# Nanobody substitutions at the surface of a GntR family regulator

The target was a GntR family transcriptional regulator from Planococcaceae.

Target sequence: MDGEKPIYLQIAEWLEKEIIDGTLKADDKVYSQYQLAELFTINPATAGKGLTILLDAELIYKKRGLGTFVSPDAREKLLEKRRGLTLRRIIRELLDEAHLLGIEEQQLFQLIQSEGKGGA

Starting nanobody, numbered sequentially like the target: QVQLQESGGGLVQAGDSLRLSCAASGRTSSLSVMGWFRQAPGKEREFVAGIVVLLGGTHYADFVKGRFTISRDNVKNTVYLQMNSLKPEDTAVYYCAASRSARGLYLAEGYDYWGQGTQVTVSS

A model of the two together, with the target as the first chain:
């Protein structure tokens, strides 16, 4: 659906996923705000806000006159953040849903194993 | 780890419309772009249309000139190409393609996954 999360946050998260999955590697040139604006059909200022989030987190860096590039430790930082915060939050959400549905712990483990084998 | 299956091709007459479908299955959550390419005999694959999964931005080759529309059903993980005002020169095998990256959206080399293609033939 549409506007639950600001567009610039969605773009920042999209860029983070590209770094995590290896599509954007250390020292690769990152999309400019204008390339993102064209790609997503959005205002360049909005795309720029998304890039600024990654700049502020030091996940990307600027070389004057040459553009913006992926920081050497970006993927490591993102993996650590996701393992420590994001994954734990998702697990809590999973446990809450299982409780709501009356799914017992053993059943939940079996479901996780089944989804892992079928989804890999 | 993504499978693409096209459908909807066929033989039509100039001026007719045709709707192509492409169903994606597997690890589709990793996809950034889905699109359509076409290949006429003896020619290279050329970009037709693409849709960016995030926010739904659409992109078209210049020869489309408003005749084709790409859309996506997020629930079914299905991408459509509505082709109106078809011309004999649109005759080609149409391929669905998908990529984890938006780099090279207009280039066949930029896509990781491909369907087997569906024939569209437009007679005059």
């Amino acid at each position: 659906m549409d506007g639950e999360k600001p567009i610039y946050l969605q773009i920042a998260e999209w860029l983070e996923k590209e770094i995590i999955d290896g599509t954007l590697k250390a020292d690769d040139k990152v999309y400019s705000q204008y390339q993102l604006a064209e790609l997503f059909t959005i205002n360049p200022a909005t795309a720029g806000k998304g890039l600024t989030i990654l700049l502020d987190a030091e996940l990307i860096y600027k070389k004057r006159g040459l553009g913006t590039f992926v920081s050497p430790d970006a993927r490591e930082k993102l993996l650590e953040k996701r393992r420590g915060l994001t994954l734990r939050r998702i697990i809590r959400e999973l446990l809450d849903e299982a409780h709501l549905l009356g799914i017992e712990e053993q059943q939940l483990f079996q479901l996780i194993q089944s989804e892992g084998k079928g989804g890999a | 780890q993504v499978q693409l299956q096209e459908s909807g091709g066929g033989l039509v007459q100039a001026g007719d419309s045709l709707r192509l479908s492409c169903a994606a299955s597997g690890r589709t959550s990793s996809l950034s772009v889905m699109g359509w390419f076409r290949q006429a005999p003896g020619k290279e694959r050329e970009f037709v249309a693409g849709i960016v999964v995030l926010l739904g931005g659409t992109h078209y080759a210049d020869f489309v000139k408003g005749r084709f529309t790409i859309s996506r059903d997020n629930v079914k993980n299905t991408v459509y190409l509505q082709m109106n005002s078809l011309k004999p020169e649109d005759t080609a095998v149409y391929y669905c393609a998908a990529s984890r990256s938006a780099r090279g959206l207009y280039l066949a080399e930029g896509y990781d996954y491909w369907g087997q293609g569906t024939q569209v033939t437009v007679s005059s």

All structures and outcomes here are model predictions, and experiments might show something different.

## The CDR loops and the target's helices

The first mutant combined Arg27→Lys + Leu55→Ile + Gly57→Ser + Tyr106→Gln. In the nanobody, Arg27 of CDR1 had hydrogen-bonded to the backbone of target Gly119, and Leu55 of CDR2 had rested against target Ile7 and Phe40. Gly57 had only grazed the target's Leu39, Phe40 and Thr41, as Tyr106 of CDR3 had its Glu38. The mutant ranked far worse than the starting design, which remained the incumbent. It could not be placed reliably on the target, and no single substitution could be blamed.

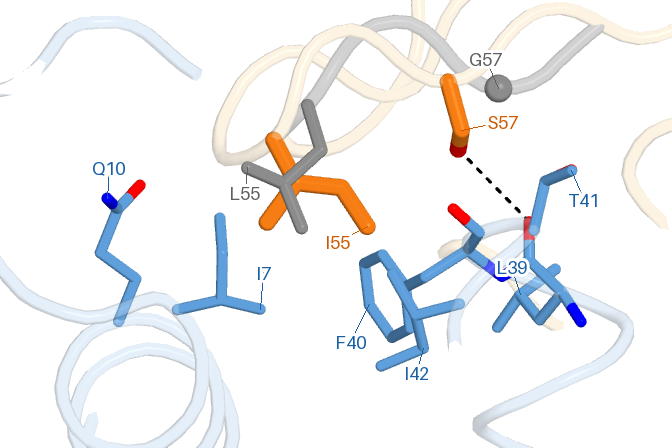
Leu55→Ile and Gly57→Ser near target Ile7, Leu39, Phe40 and Thr41, with old side chains in gray, new ones in orange and target residues in blue. The close-ups each come from a single predicted structure, whose polar contacts are dashed; the description keeps to bonds found in a majority of the models.

Arg100→His + Arg103→Ser replaced both CDR3 arginines. Arg100 had lain at the fringe of target Glu18, Asp21 and Thr23, while Arg103 had leaned on target Tyr31 and hydrogen-bonded to the Lys29 backbone. The pair was predicted to diminish binding greatly and left the pose uncertain. Serine was probably too short to do either of Arg103's jobs, although His100 may also have contributed.

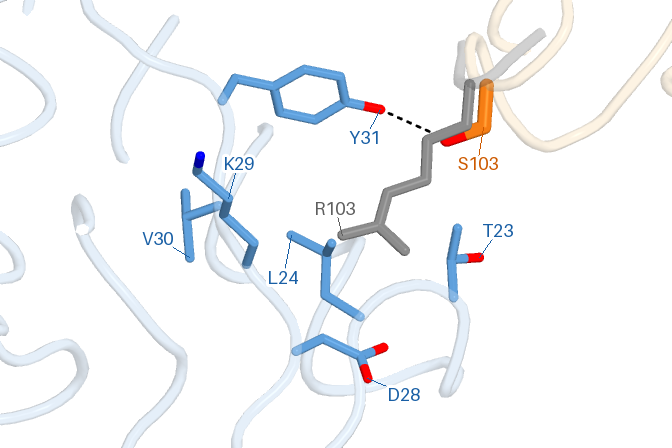
Arg103→Ser beside target Asp28, Lys29 and Tyr31.

Arg103→Asp + Tyr106→Thr altered the same contact with the target's Lys29 and Tyr31, along with the light touch on its Glu38. This mutant also ranked far below the incumbent, with no dependable binding mode. A plausible cause was the charge reversal, which would put a carboxylate near the target's acidic Asp28.

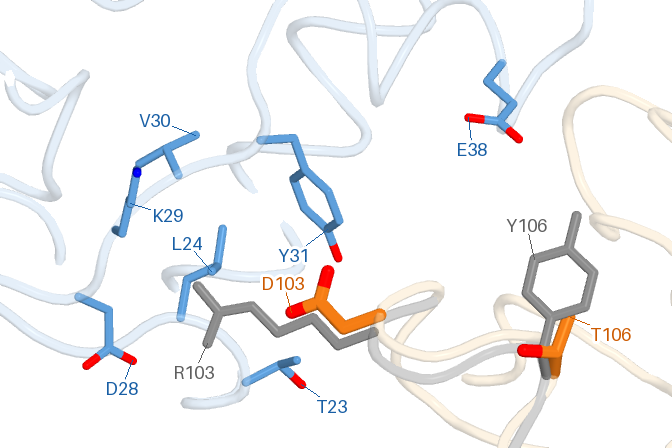
Arg103→Asp and Tyr106→Thr, overlaid on the earlier design's pose, with target Asp28, Lys29, Tyr31 and Glu38.

In Leu54→Gln + Arg103→Gln, the arginine was exchanged together with a CDR2 leucine that had nestled against target Gln10, Trp14 and Phe40. Predicted binding fell sharply, and the complex was poorly defined. A polar amide may have suited that largely aromatic patch badly, and glutamine at 103 lacked arginine's charge and reach.

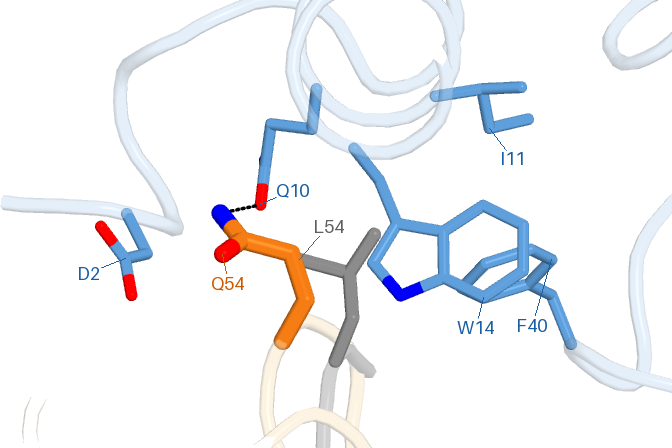
Leu54→Gln among target Gln10, Ile11, Trp14 and Phe40.

Ser32→Met + Thr58→Ile changed a CDR1 serine that had both lain against and hydrogen-bonded to target Trp14, and a CDR2 threonine that had just reached target Thr41. The mutant ranked worse, and its placement was unreliable. Methionine had no hydroxyl to keep the serine's hydrogen bond, which offered one possible explanation.

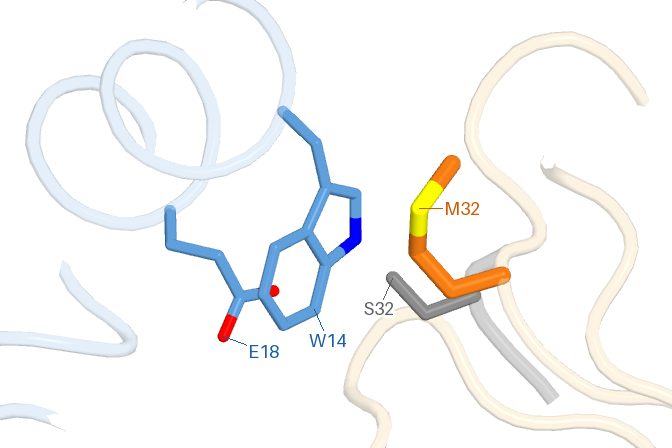
Ser32→Met next to target Trp14 and Glu18.

Gly57→Asp + Arg100→Tyr involved two marginal contacts, the glycine's with target Leu39, Phe40 and Thr41 and the arginine's with target Glu18, Asp21 and Thr23. Together they were predicted to diminish binding severely, and no trustworthy pose emerged. Such faint contacts explained little, though aspartate may have been unwelcome beside hydrophobic side chains.

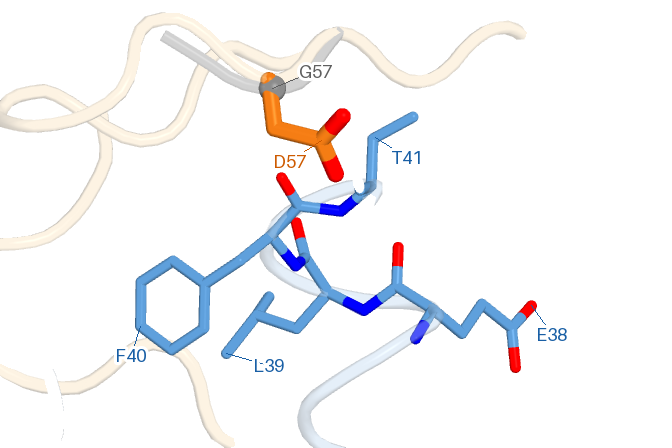
Gly57→Asp, overlaid on the earlier design's pose, with target Leu39, Phe40 and Thr41.

Arg27→Ile + His59→Lys + Arg100→Thr + Ser101→His spanned all three CDRs. Besides the arginines near target Gly119 and Asp21, it removed His59, which had lain against target Leu39 and hydrogen-bonded to its backbone, and Ser101, which had touched target Thr23. It ranked far worse and had no well-defined position on the target. A flexible lysine may have been a poor stand-in for the histidine ring, but its effect was not isolated.

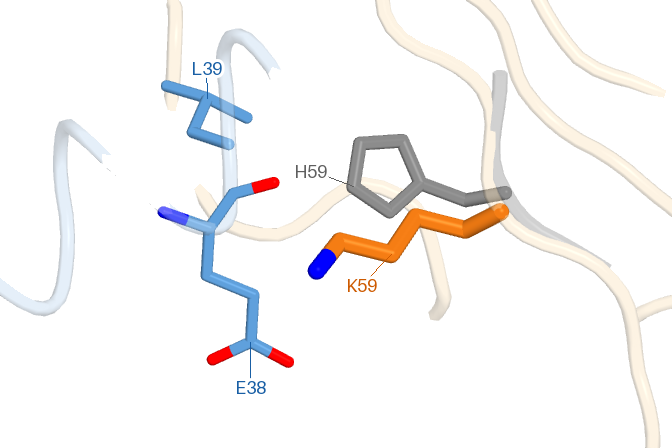
His59→Lys, overlaid on the earlier design's pose, with target Glu38 and Leu39.

Leu54→Trp + Arg103→Tyr put aromatic rings in place of the leucine against target Gln10, Trp14 and Phe40 and the arginine against target Lys29 and Tyr31. The predicted loss of binding was large, and the docking was again uncertain. Tryptophan may have been too bulky for the leucine's niche, while tyrosine gave up the positive charge. The starting design was still the incumbent.

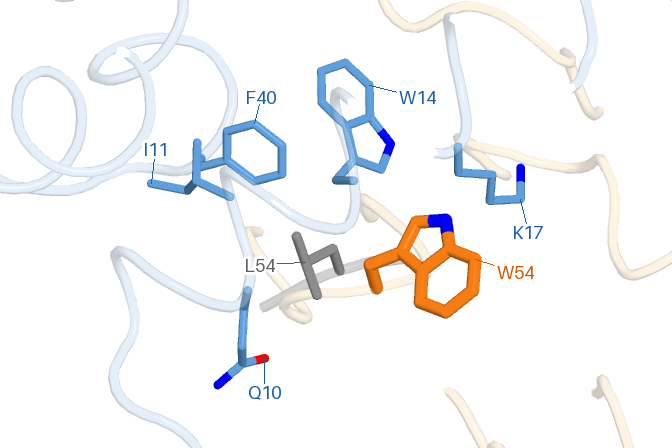
Leu54→Trp among target Gln10, Ile11, Trp14 and Phe40.

## Around the target's Leu39 and Phe40

The next mutant carried Val52→Leu + Val53→Thr + Gly57→Pro + Leu107→Glu. Val52 of CDR2 had sat against target Leu39 and Phe40, which Gly57 had only skimmed, and neither Val53 nor Leu107 had made a lasting contact. It ranked better and became the incumbent, carrying all four substitutions forward. Leu52 kept the valine's partners and Pro57 settled against target Phe40, although the nanobody's Leu55 lost touch with target Ile7. Thr53 and Glu107 made no stable contact. Fuller nonpolar coverage of the patch, perhaps with a stiffer loop, was a likely reason, but the credit could not be divided.

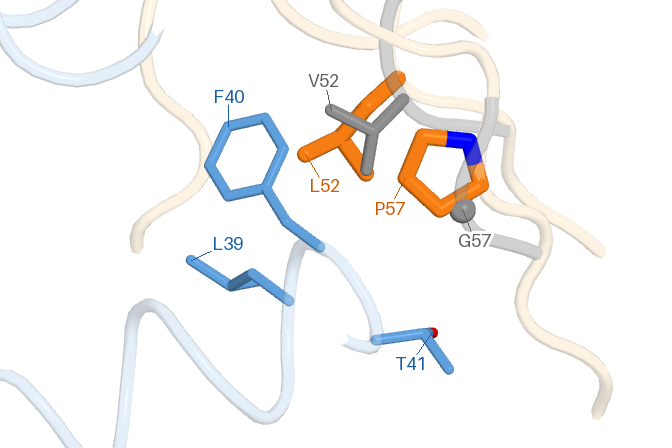
Val52→Leu and Gly57→Pro with target Leu39, Phe40 and Thr41.

Leu52→Tyr changed only the new leucine lying against target Leu39 and Phe40. It was predicted to diminish binding drastically, and the nanobody no longer had a credible pose. Since valine and leucine had both been accommodated, the site appeared to suit a compact aliphatic group, with little room for a rigid ring and its hydroxyl.

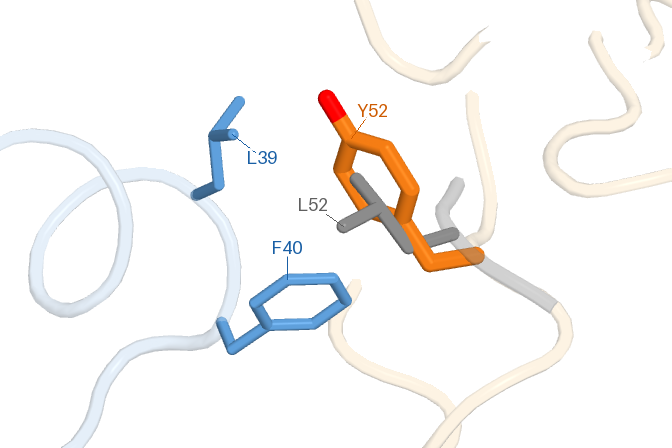
Leu52→Tyr facing target Leu39 and Phe40.

## CDR3 and the target loop bearing Asp28

Arg103→Leu was made alone. In the incumbent, this arginine formed a salt bridge with target Asp28 in addition to its Lys29 backbone hydrogen bond and its contact with Tyr31. The mutant ranked worse. Leucine still lay against target Tyr31, and the nanobody's Leu55 regained target Ile7, but the salt bridge and hydrogen bond were gone. Nonpolar contact alone was apparently not enough here, consistent with the earlier mutants that lacked this arginine.

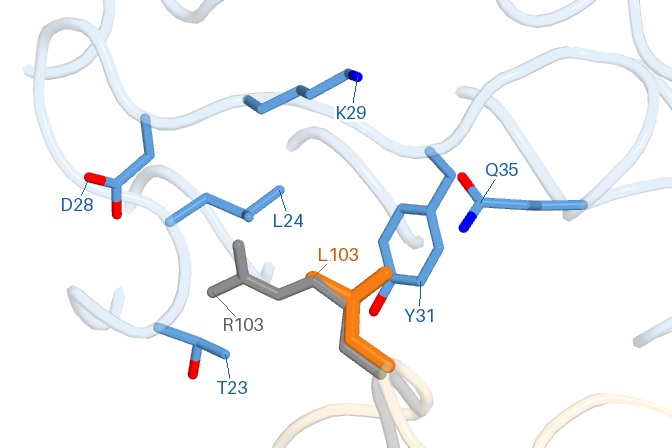
Arg103→Leu beside target Asp28, Lys29 and Tyr31.

Arg100→Asn + Leu105→Phe replaced two loosely engaged CDR3 residues, the arginine near target Glu18, Asp21 and Thr23 and the leucine at the edge of target Leu39. The pair was predicted to boost binding and was kept in the new incumbent. Phe105 now pressed against target Leu39, while Asn100 stayed peripheral. Elsewhere, Leu55 recovered target Ile7, His59 met target Glu38 and Tyr106 hydrogen-bonded to that glutamate, although Ala102 lost contact with target Leu39. The phenyl ring may have filled space that leucine left open, but a contribution from Asn100 could not be excluded.

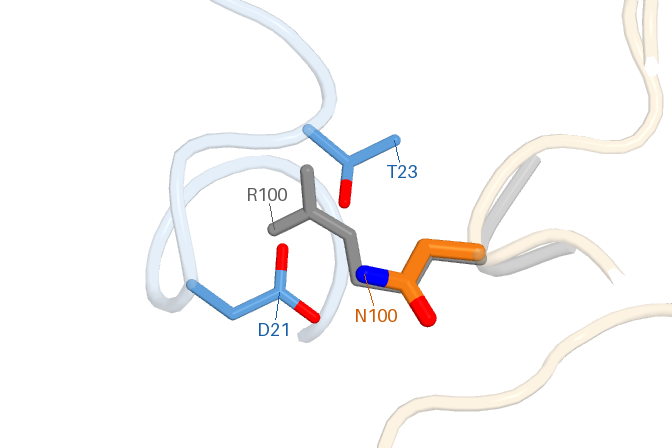
Arg100→Asn near target Asp21 and Thr23.

## The surface around the target's Trp14

Ser32→Leu + Tyr106→Arg exchanged two hydroxyl-bearing residues. Ser32 by now hydrogen-bonded to target Trp14, Lys17 and Glu18, and Tyr106 both touched and hydrogen-bonded to target Glu38. The mutant ranked far worse, and its binding mode was unresolved. Leucine could not reproduce the serine's polar network, and any attraction between Arg106 and the glutamate evidently did not rescue the pair.

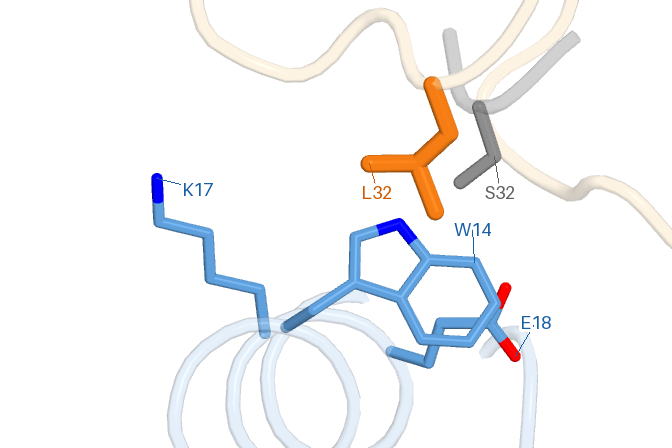
Ser32→Leu with target Trp14, Lys17 and Glu18.

Ser32→Thr added just a methyl group to the serine bonded to target Trp14, Lys17 and Glu18. It was predicted to diminish binding. Threonine kept the contact with Trp14 and the hydrogen bonds to Trp14 and Glu18, but lost the one to Lys17. Taken with the methionine and leucine mutants, this suggested a tight polar site where even a small branch hindered the hydroxyl's positioning.

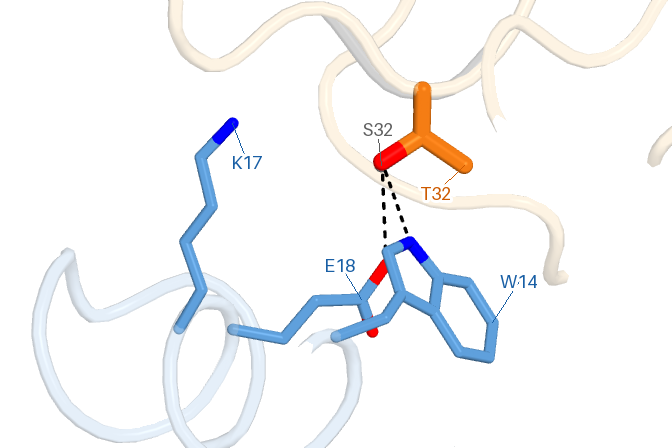
Ser32→Thr with target Trp14, Lys17 and Glu18.

Leu54→Gly + Leu55→Phe + His59→Lys + Ser101→Lys came next. Leu54 had covered target Gln10, Trp14 and Phe40, and Leu55 had met target Ile7. His59 had touched target Glu38 and Leu39 and hydrogen-bonded to their backbones, while Ser101 had brushed target Glu18, Thr23 and Tyr31. This mutant fell far down the ranking and could not be docked with confidence. Stripping away the Leu54 side chain and losing the histidine were both plausible causes.

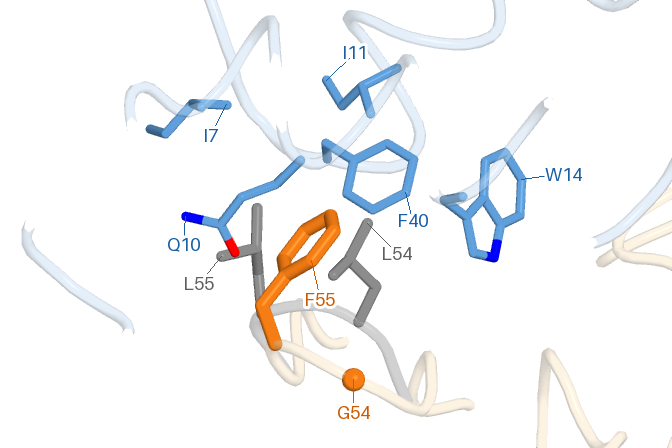
Leu55→Phe and Leu54→Gly, overlaid on the earlier design's pose, with target Ile7, Gln10, Trp14 and Phe40.

## CDR3 near the target's Tyr31 and Leu39

Phe105→Trp enlarged the ring resting on target Leu39. The mutant ranked far worse than the incumbent. Tryptophan still reached Leu39, and the nanobody's Arg103 gained a hydrogen bond to the target's Lys29 backbone. However, Ser32 no longer lay against target Trp14, His59 lost its close fit to target Glu38, and the backbone of Ala102 lost its hydrogen bond to target Tyr31. These scattered losses suggested that the larger ring had nudged the nanobody out of position.

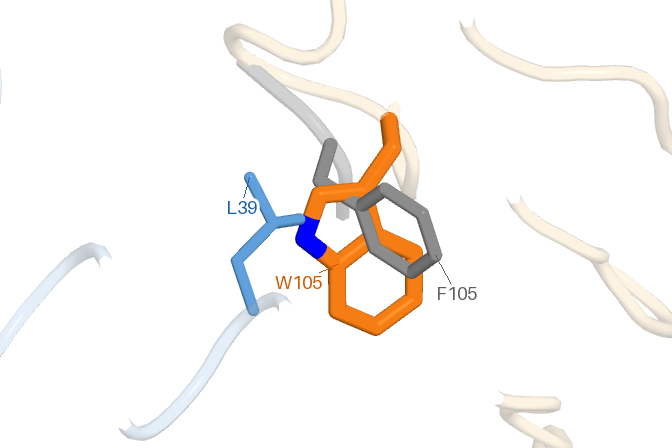
Phe105→Trp against target Leu39.

Ala102→Leu lengthened a CDR3 side chain that had touched target Trp14 and Tyr31, at a position whose backbone hydrogen-bonded to Tyr31. It was predicted to boost binding, and the mutant became the incumbent. Leucine preserved those interactions and extended to target Leu39 and Phe40. The nanobody's Ser101 gained a hydrogen bond to target Tyr31, while Arg103 and Tyr106 lost their close packing with target Leu24 and Glu38, respectively. Leucine most likely filled a hydrophobic hollow that alanine had only partly occupied.

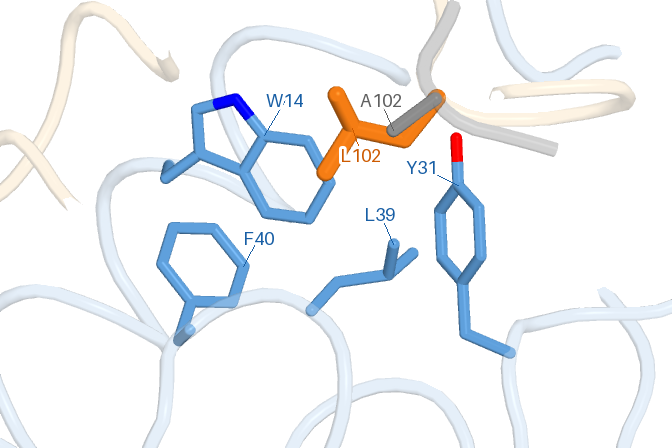
Ala102→Leu among target Trp14, Tyr31, Leu39 and Phe40.

## The resulting interface

The best design overall carried Val52→Leu + Val53→Thr + Gly57→Pro + Arg100→Asn + Ala102→Leu + Leu105→Phe + Leu107→Glu. It ranked far better than the starting nanobody, and its interface was predicted with confidence.

Its sequence was: QVQLQESGGGLVQAGDSLRLSCAASGRTSSLSVMGWFRQAPGKEREFVAGILTLLGPTHYADFVKGRFTISRDNVKNTVYLQMNSLKPEDTAVYYCAASNSLRGFYEAEGYDYWGQGTQVTVSS

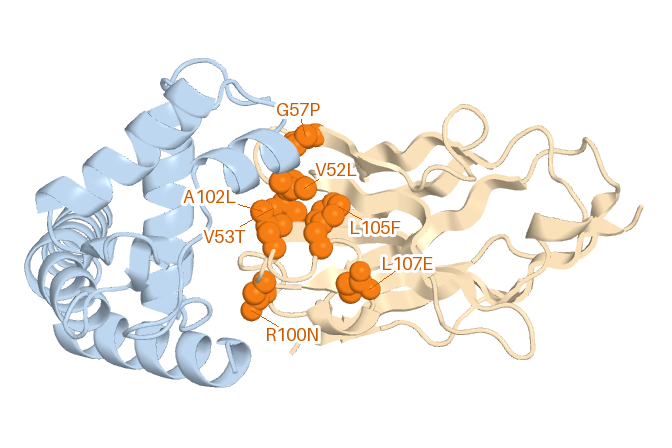
The whole complex, with the target in pale blue, the nanobody in pale orange and the side chains that differ from the start as orange spheres.

The predictions favored closely fitting nonpolar side chains over the target's Trp14, Tyr31, Leu39 and Phe40. On the nanobody, Leu102 bridged that patch, Leu52 covered Leu39 and Phe40, and Leu54 reached from Phe40 and Trp14 to the target's Gln10 and Ile11. Pro57 and Phe105 added to the coverage, though each was introduced only alongside other substitutions.

Around this core, the predictions favored specific polar groups: a small hydroxyl at nanobody position 32 for target Trp14 and Glu18, and a long, positively charged arginine at 103 for target Asp28, Tyr31 and the nearby backbone. His59 and Tyr106 engaged the target around Glu38, and Ser101 bonded to its Tyr31, but these positions were never changed singly.

The clearest things to avoid, by these predictions, were tyrosine at 52, tryptophan at 105, anything larger than serine at 32 and loss of the arginine at 103. Replacing Leu54 or His59 also appeared risky, on the weaker evidence of combined substitutions. Added bulk was favored where hydrophobic space seemed to remain, as at 102, and disfavored where the fit already appeared snug.